# A nanobody against a peroxiredoxin, mutation by mutation

We start with a nanobody modelled against a stretch of strand and a neighbouring helix on its target, a thioredoxin-dependent peroxiredoxin from Verrucomicrobiota. Every structure and binding effect here is predicted by computation, not measured in a laboratory.

Here is the target: MKLPRLLALMSILSLLTGLARAEALKVGAAAPVVTAIADNGKPLNLGDVYKNNAYTLVWFYPKALTGGCTKQGCSLRDAAADLKKHGVAVVGVSNDTVELQKKFKDTNNFPFPLLADTDKKVVKAFGQNGVAFPSREAYLIDRSGKVVYHDERQTDKQAEKVLAFLASKKS

And here is our starting binder: EVQLVESGGGLVQPGGSLTLSCAASGFTFSTYTMAWYRQAPGKKRELVAYIDSNGDTDYMKSVKGRFTISRDNAKNSVYLQMNSLRAEDTAVYYCAAINDATNSDYWGQGTLVTVSS

Predicted complex (target, then binder):
């Protein structure tokens, strides 16, 4: 009796966790709580970031130090004061190494951490399975860890879109 | 008062094993990500391994498969089992506690590991 019960428990738990990872993360869903190494060489737990801020913007980009990704990051950097006024912390994610993420951050003076998701743990938790590179998506997550906004086609106007969304919530 | 106290360092031959321990006090241990860092003379400090509050672990490439990080929340302790030690593992090893929800990072004083014939 032990083996059938253990297998059933393991199967149910795997299905629940796998189901959450297999589907695209939707508005209203619980955001993943995963840990990855940031550009400064320290582990960063996303759950800690959610709890410490009114909102967390997790933005994904295919590759550090490329033109499109640089424009996106610079847009978020240039809006940093407005994002901070709304309690928004920013976290960038790609599968680049810690060293490349640090170079990307330093070269562009980004005021936010960049996660080196080299084993794709973070991108898979957010529903991007089977990809060679992260797609340009962004998620806005509230303090409780709930996804409140999702941009499926991230542009160099990401900060503008997020701020417009937050302005619409006040009314 | 927060304290992180490392122990278990020493001299060991190449291919040998050591277990490092870190005893924590003064904070809610179970909510922190625990990590081991090392610093060799003249080198920058580097992350060796971490274990988060959910028990999820990761390792630097050069130690993966040789080192195992673990934690015991009942004893407020984190461990690093180091097997198949190499000369390049020689360093001072530091225990660290990290929780971005509290904006708190705590560091131990370090324990020396020397791998030499």
């Amino acid at each position: 009796m032990k083996l059938p019960r253990l297998l059933a428990l393991m199967s149910i738990l795997s299905l629940l966790t796998g189901l959450a990872r297999a589907e695209a993360l939707k508005v209203g869903a619980a955001a993943p709580v995963v840990t990855a190494i940031a550009d400064n060489g320290k582990p960063l737990n996303l759950g800690d970031v959610y709890k410490n801020n009114a909102y967390t913007l997790v933005w994904f980009y295919p590759k550090a130090l490329t033109g499109g990704c640089t424009k996106q990051g610079c847009s978020l950097r240039d809006a940093a004061a407005d994002l901070k006024k709304h309690g928004v912390a920013v976290v960038g994610v790609s599968n680049d190494t810690v060293e490349l993420q640090k170079k990307f951050k330093d070269t562009n003076n980004f005021p936010f951490p960049l996660l080196a998701d080299t084993d794709k743990k973070v991108v898979k938790a957010f529903g991007q399975n089977g990809v060679a590179f992260p797609s340009r998506e962004a998620y806005l997550i509230d303090r409780s860890g709930k996804v409140v906004y999702h941009d499926e086609r991230q542009t160099d106007k990401q900060a503008e879109k997020v701020l417009a969304f937050l302005a619409s919530k006040k009314s | 008062e927060v304290q992180l106290v490392e122990s278990g360092g020493g001299l060991v031959q190449p291919g040998g094993s050591l277990t490092l321990s870190c005893a924590a006090s003064g904070f809610t241990f179970s909510t922190y990500t625990m990590a081991w860092y090392r610093q060799a003379p003249g080198k920058k400090r580097e992350l060796v391994a971490y274990i988060d509050s959910n028990g999820d672990t990761d390792y630097m490439k050069s130690v993966k498969g040789r080192f195992t990080i673990s934690r015991d929340n009942a004893k407020n302790s984190v461990y690093l089992q180091m097997n198949s030690l190499r000369a390049e593992d020689t360093a001072v090893y530091y225990c660290a506690a990290i929780n971005d929800a509290t904006n708190s990072d705590y560091w131990g004083q370090g324990t020396l590991v020397t791998v030499s014939s």

We number each chain sequentially, without an antibody scheme. The binder's T33, L47, Y50 and I98 gather around target P43, and L47 and Y50 also touch target I37. CDR2 hydrogen-bonds to target T35, while CDR3 reaches the target's helix at D48, K51 and N52 and forms a salt bridge with its K42. We compare each variant with the best design so far, our baseline.

## I98D

Grafting I98D onto the baseline greatly loosens its predicted grip on the target. In CDR3, I98 rests against target P43, and with aspartate there the binder has no reliable pose. A short, charged side chain is probably a poor partner for proline's nonpolar ring.

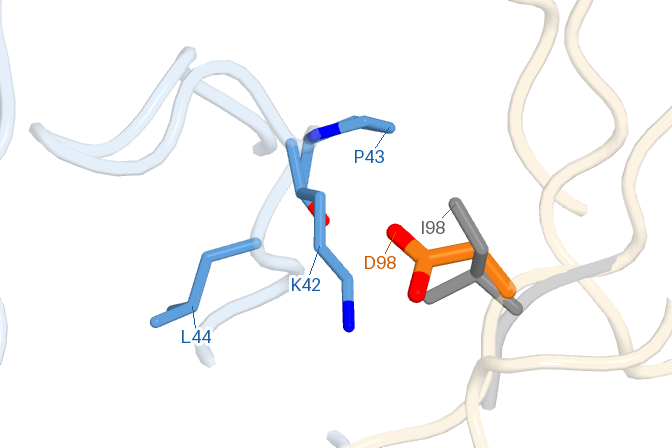
I98D overlaid on the baseline pose, with the old side chain gray, the new one orange, and target K42, P43 and L44 blue. In every panel, a dashed line is a polar contact in that particular model; the text counts only contacts that most of the models share.

## A101Q

Note that A101Q is expected to weaken the complex. This CDR3 alanine lies against D48 and K51 on the target's helix, and the glutamine variant cannot be placed with confidence. There may be too little room for the longer side chain.

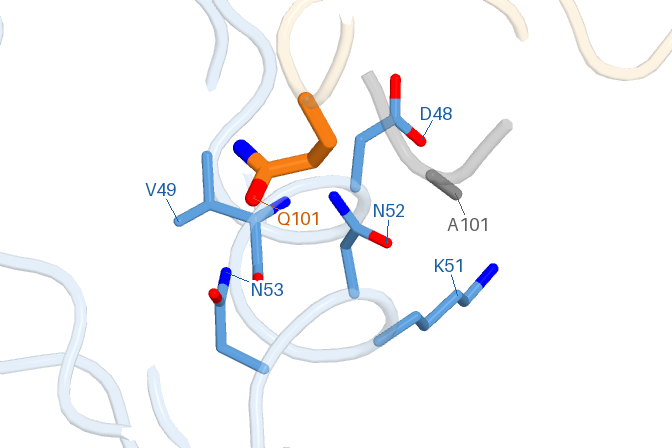
A101Q overlaid on the baseline pose, near target D48, K51 and N52.

## A101N

The thing to know about A101N is that it sharply weakens the modelled interaction. Alanine's fit against the helix again gives way to an uncertain pose. Asparagine is shorter than glutamine yet fares worse, so length alone cannot explain it; the spot may prefer something both small and nonpolar.

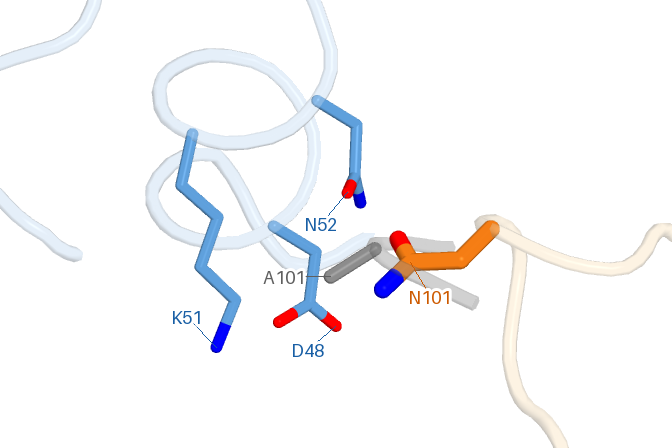
A101N beside target D48, K51 and N52.

## D52E

With D52E in place, the binder is predicted to fall far short of the baseline. D52 in CDR2 touches target T35 and hydrogen-bonds to it. Glutamate keeps the charge, but no convincing pose emerges, perhaps because the extra carbon carries the carboxylate past its partner.

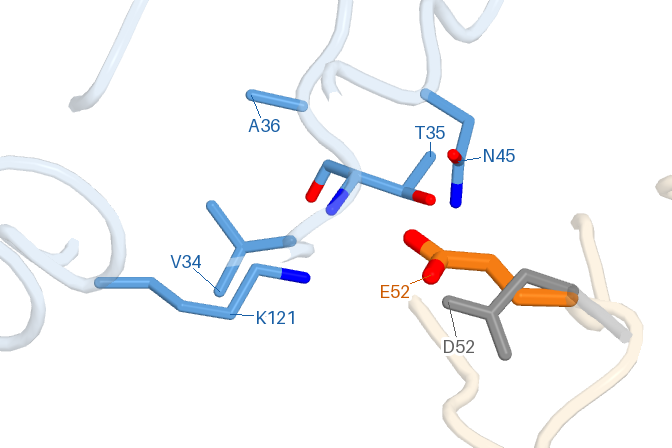
D52E overlaid on the baseline pose, near target T35, N45 and K121.

## Y50M

Putting Y50M into the baseline loosens its computed grip considerably. This CDR2 tyrosine lies across target T35, I37 and P43, and hydrogen-bonds to the target's K121 and T35 backbone. Methionine has neither the flat ring nor the hydroxyl, which may be why its pose is unresolved.

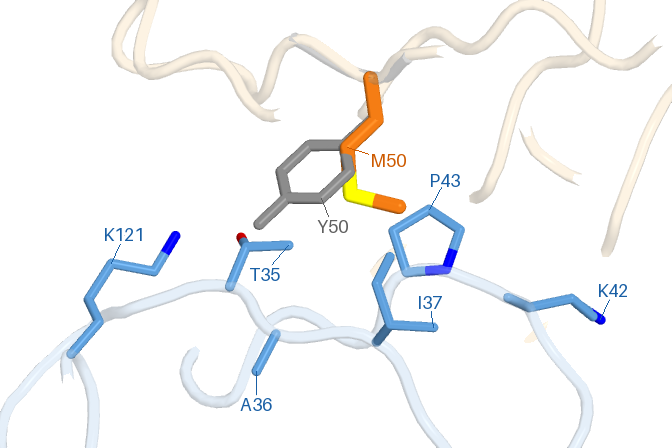
Y50M overlaid on the baseline pose, among target T35, I37, P43 and K121.

## Y32F

Notice that Y32F is expected to strengthen the complex. The mutation removes a hydroxyl in CDR1, but neither residue makes a lasting contact with the target, so the contacts do not explain the gain. We carry F32 forward in the baseline.

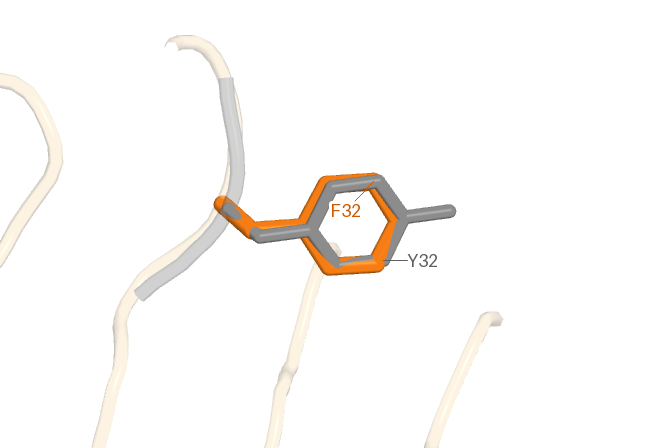
Y32F, with no target residue close enough to draw.

## N103D

What to know about N103D is that it greatly weakens the predicted interaction. N103 in CDR3 hydrogen-bonds to target N52, whereas aspartate leaves the binder's placement in doubt. The shapes are similar, so the cost may come from losing the amide's hydrogen-bond donor or from adding a charge.

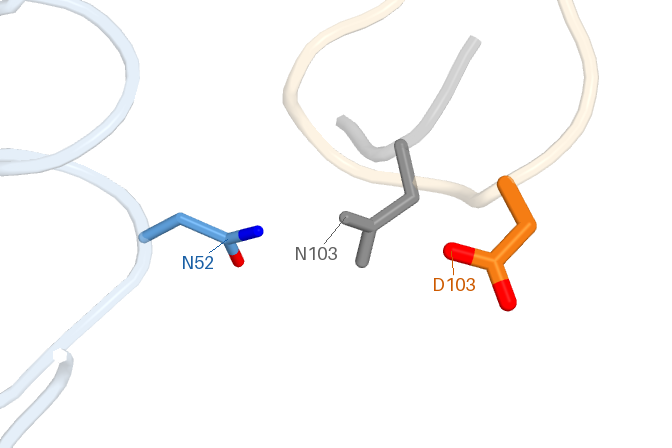
N103D overlaid on the baseline pose, beside target N52.

## D52T

With D52T, the modelled binder underperforms the baseline by a wide margin. We give up the aspartate that bonds to target T35 and get no dependable pose. Threonine can hydrogen-bond too, but it is neutral and branched. Taken with D52E, this suggests that the position needs aspartate's particular reach and chemistry.

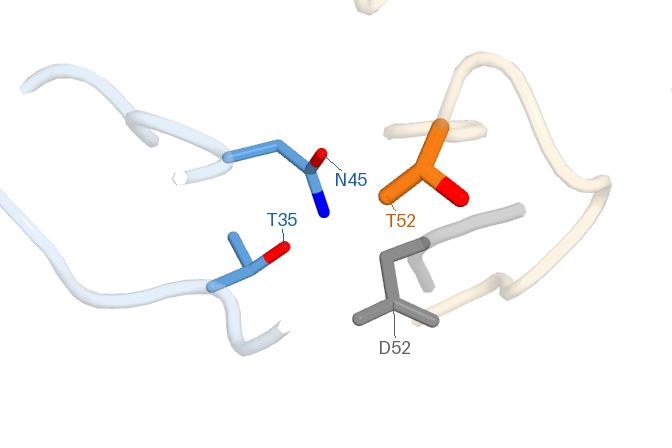
D52T near target T35 and N45.

## I98L

Grafting I98L onto the baseline makes its predicted grip much looser. Leucine is about as hydrophobic as the isoleucine touching target P43, yet the variant finds no clear placement. Only the branch point moves, so shape probably matters here alongside hydrophobicity.

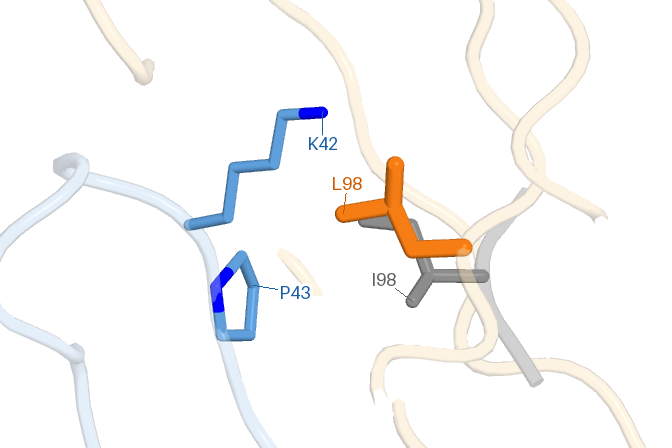
I98L beside target K42 and P43.

## D105T

Note that D105T is expected to weaken the complex severely. D105, near the end of CDR3, forms the salt bridge with target K42. Neutral threonine cannot supply that charge pairing, a plausible reason why the pose becomes uncertain.

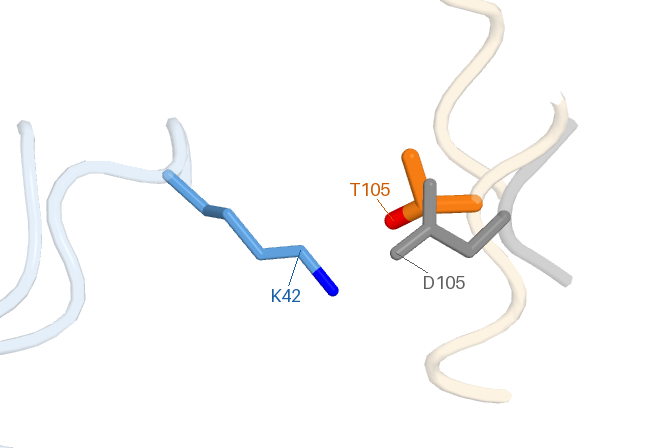
D105T overlaid on the baseline pose, beside target K42.

## T33L

The thing about T33L is that it makes the computed interaction far weaker. T33 in CDR1 sits against target P43, and with leucine we have no trustworthy pose. The larger side chain may crowd the cluster around that proline.

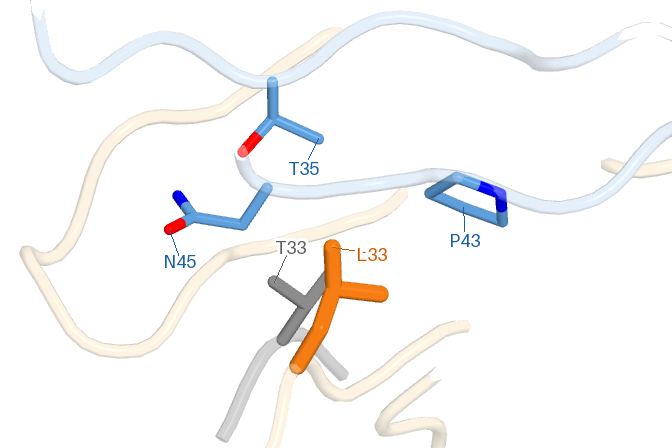
T33L near target T35, P43 and N45.

## D105E

With D105E in place, the binder is predicted to trail far behind the baseline. Glutamate could in principle keep aspartate's salt bridge to target K42, but the complex is too uncertain to show one. The added length may not suit the loop as it stands, and we keep D105.

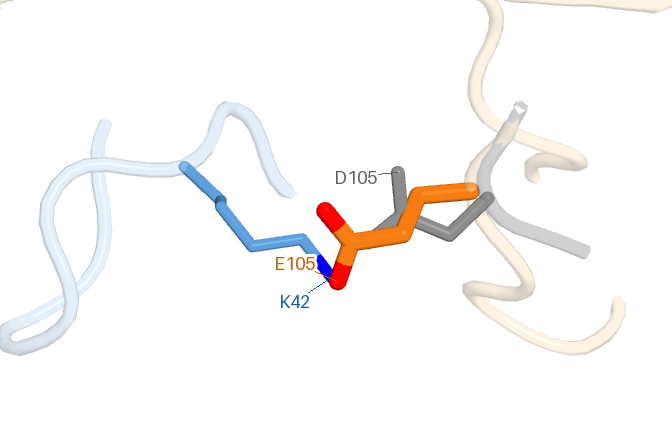
D105E overlaid on the baseline pose, next to target K42.

## N103H

Adding N103H to the baseline loosens its modelled grip substantially. Asparagine's hydrogen bond to target N52 disappears, and histidine makes no consistent contact in return. Histidine can also donate a hydrogen bond, so the amide's size and geometry probably count as well.

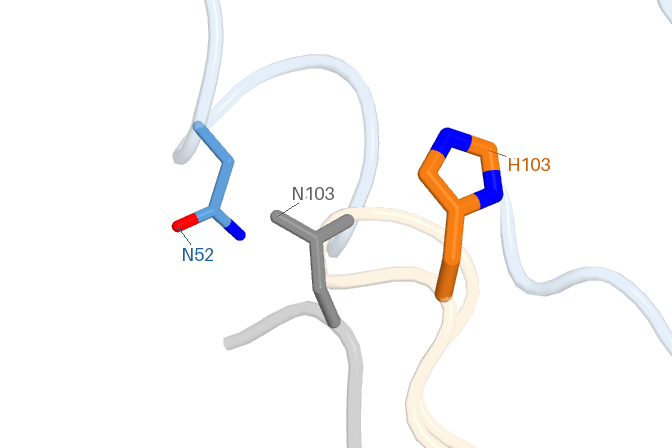
N103H near target N52.

## I98F

Notice that I98F is expected to strengthen the complex. Where isoleucine touches target P43, phenylalanine covers both P43 and K42. Nearby, the binder's D100 gains a hydrogen bond to the backbone of target N45 and settles against target D48.

A broad, flat ring may span the proline and lysine's hydrocarbon stem in a way that leucine and aspartate cannot, and it may help seat the rest of CDR3. F98 joins F32 in the baseline.

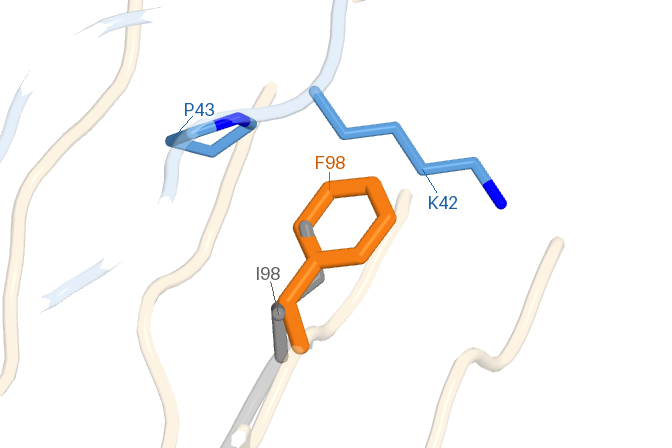
I98F beside target K42 and P43.

## D105E alongside F98

The thing to know about D105E on this baseline is that it strengthens the predicted interaction. Glutamate keeps the salt bridge to target K42 and also lies against that lysine.

We saw this same mutation fare very poorly, and the only difference in the sequence now is F98. Since both binder residues touch target K42, the ring may create an arrangement that suits the longer acid. We carry E105 forward.

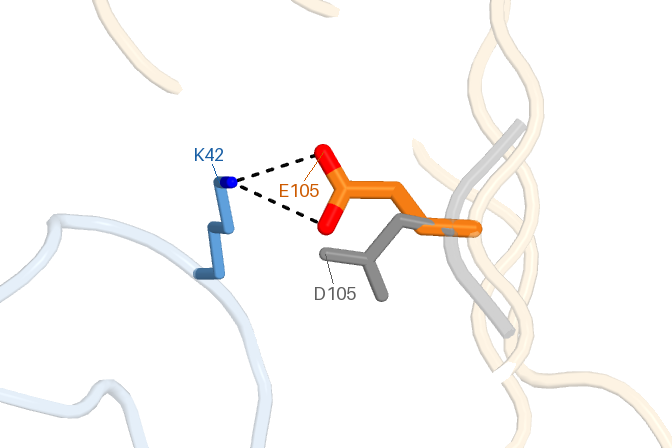
D105E beside target K42.

## D56S

With D56S in place, the binder roughly matches the baseline in predicted binding. Neither aspartate nor serine at this CDR2 position holds a contact with the target, which may be why removing the charge matters so little. We keep D56.

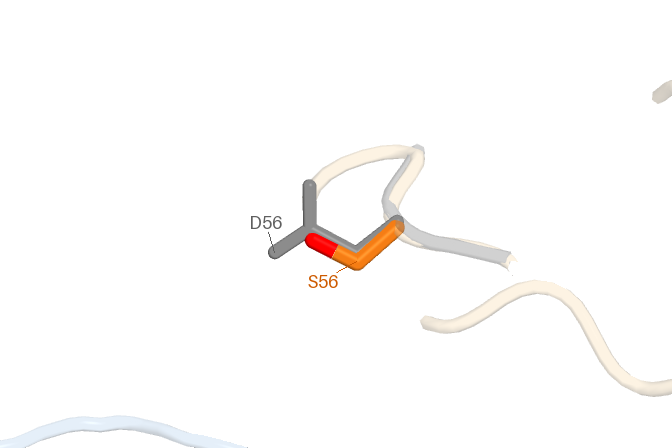
D56S, with no target residue near enough to show.

## N54G

Grafting N54G onto the baseline leaves its predicted grip about the same. N54 in CDR2 only grazes target V33, and glycine has no persistent contact. That light touch seems to contribute little, and the baseline stays as it is.

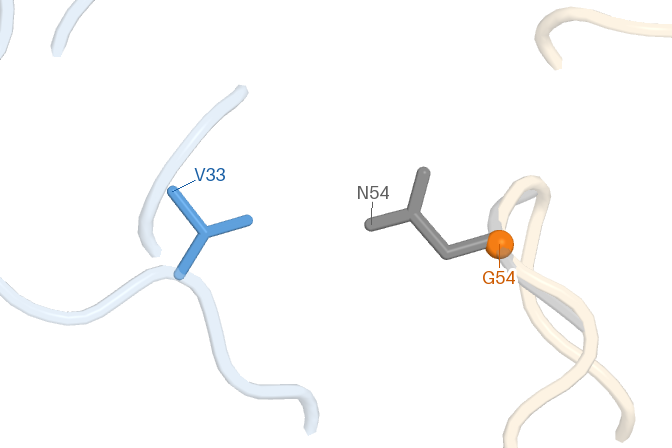
N54G near target V33.

## Y32F, I98F and D105E together

Our best design carries these three mutations, and its predicted binding is far better than that of the starting nanobody.

Here is its sequence: EVQLVESGGGLVQPGGSLTLSCAASGFTFSTFTMAWYRQAPGKKRELVAYIDSNGDTDYMKSVKGRFTISRDNAKNSVYLQMNSLRAEDTAVYYCAAFNDATNSEYWGQGTLVTVSS

Its interface is modelled with confidence. The CDR2 contacts with target T35 remain, and framework residue Y37 now hydrogen-bonds to the backbone of target G41, a contact we cannot assign to any one mutation.

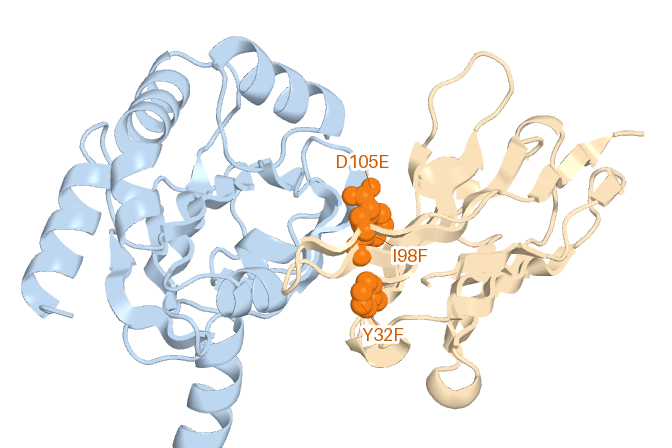
The whole final complex, with the target pale blue, the binder pale orange, and the Y32F, I98F and D105E side chains as orange spheres.

## What this target wants from a binder

So what do the predictions favor? First, close packing around target I37, K42 and P43. The binder supplies a compact T33, a nonpolar L47, a tyrosine at 50 that both packs and hydrogen-bonds, and an aromatic ring at 98. Against the target's helix, a small alanine at binder position 101 does best.

Second, they favor polar groups with the appropriate reach: binder D52 for target T35, binder N103 for target N52, and an acid at binder position 105 for target K42. That acid is aspartate alongside I98 but glutamate alongside F98, so a rejected mutation can deserve another look once a neighbour changes. The binder's D100 adds hydrogen bonds to target N45, D48 and N52. Away from the steady contacts, F32 helps for reasons we cannot see, while N54G and D56S make little difference.

Finally, the predictions argue against aspartate or leucine at binder position 98, larger residues like those tried at 33 and 101, methionine at 50, and losing the charge at 105. They also urge caution with swaps that look conservative, because D52E, I98L and N103D all come at a large predicted cost.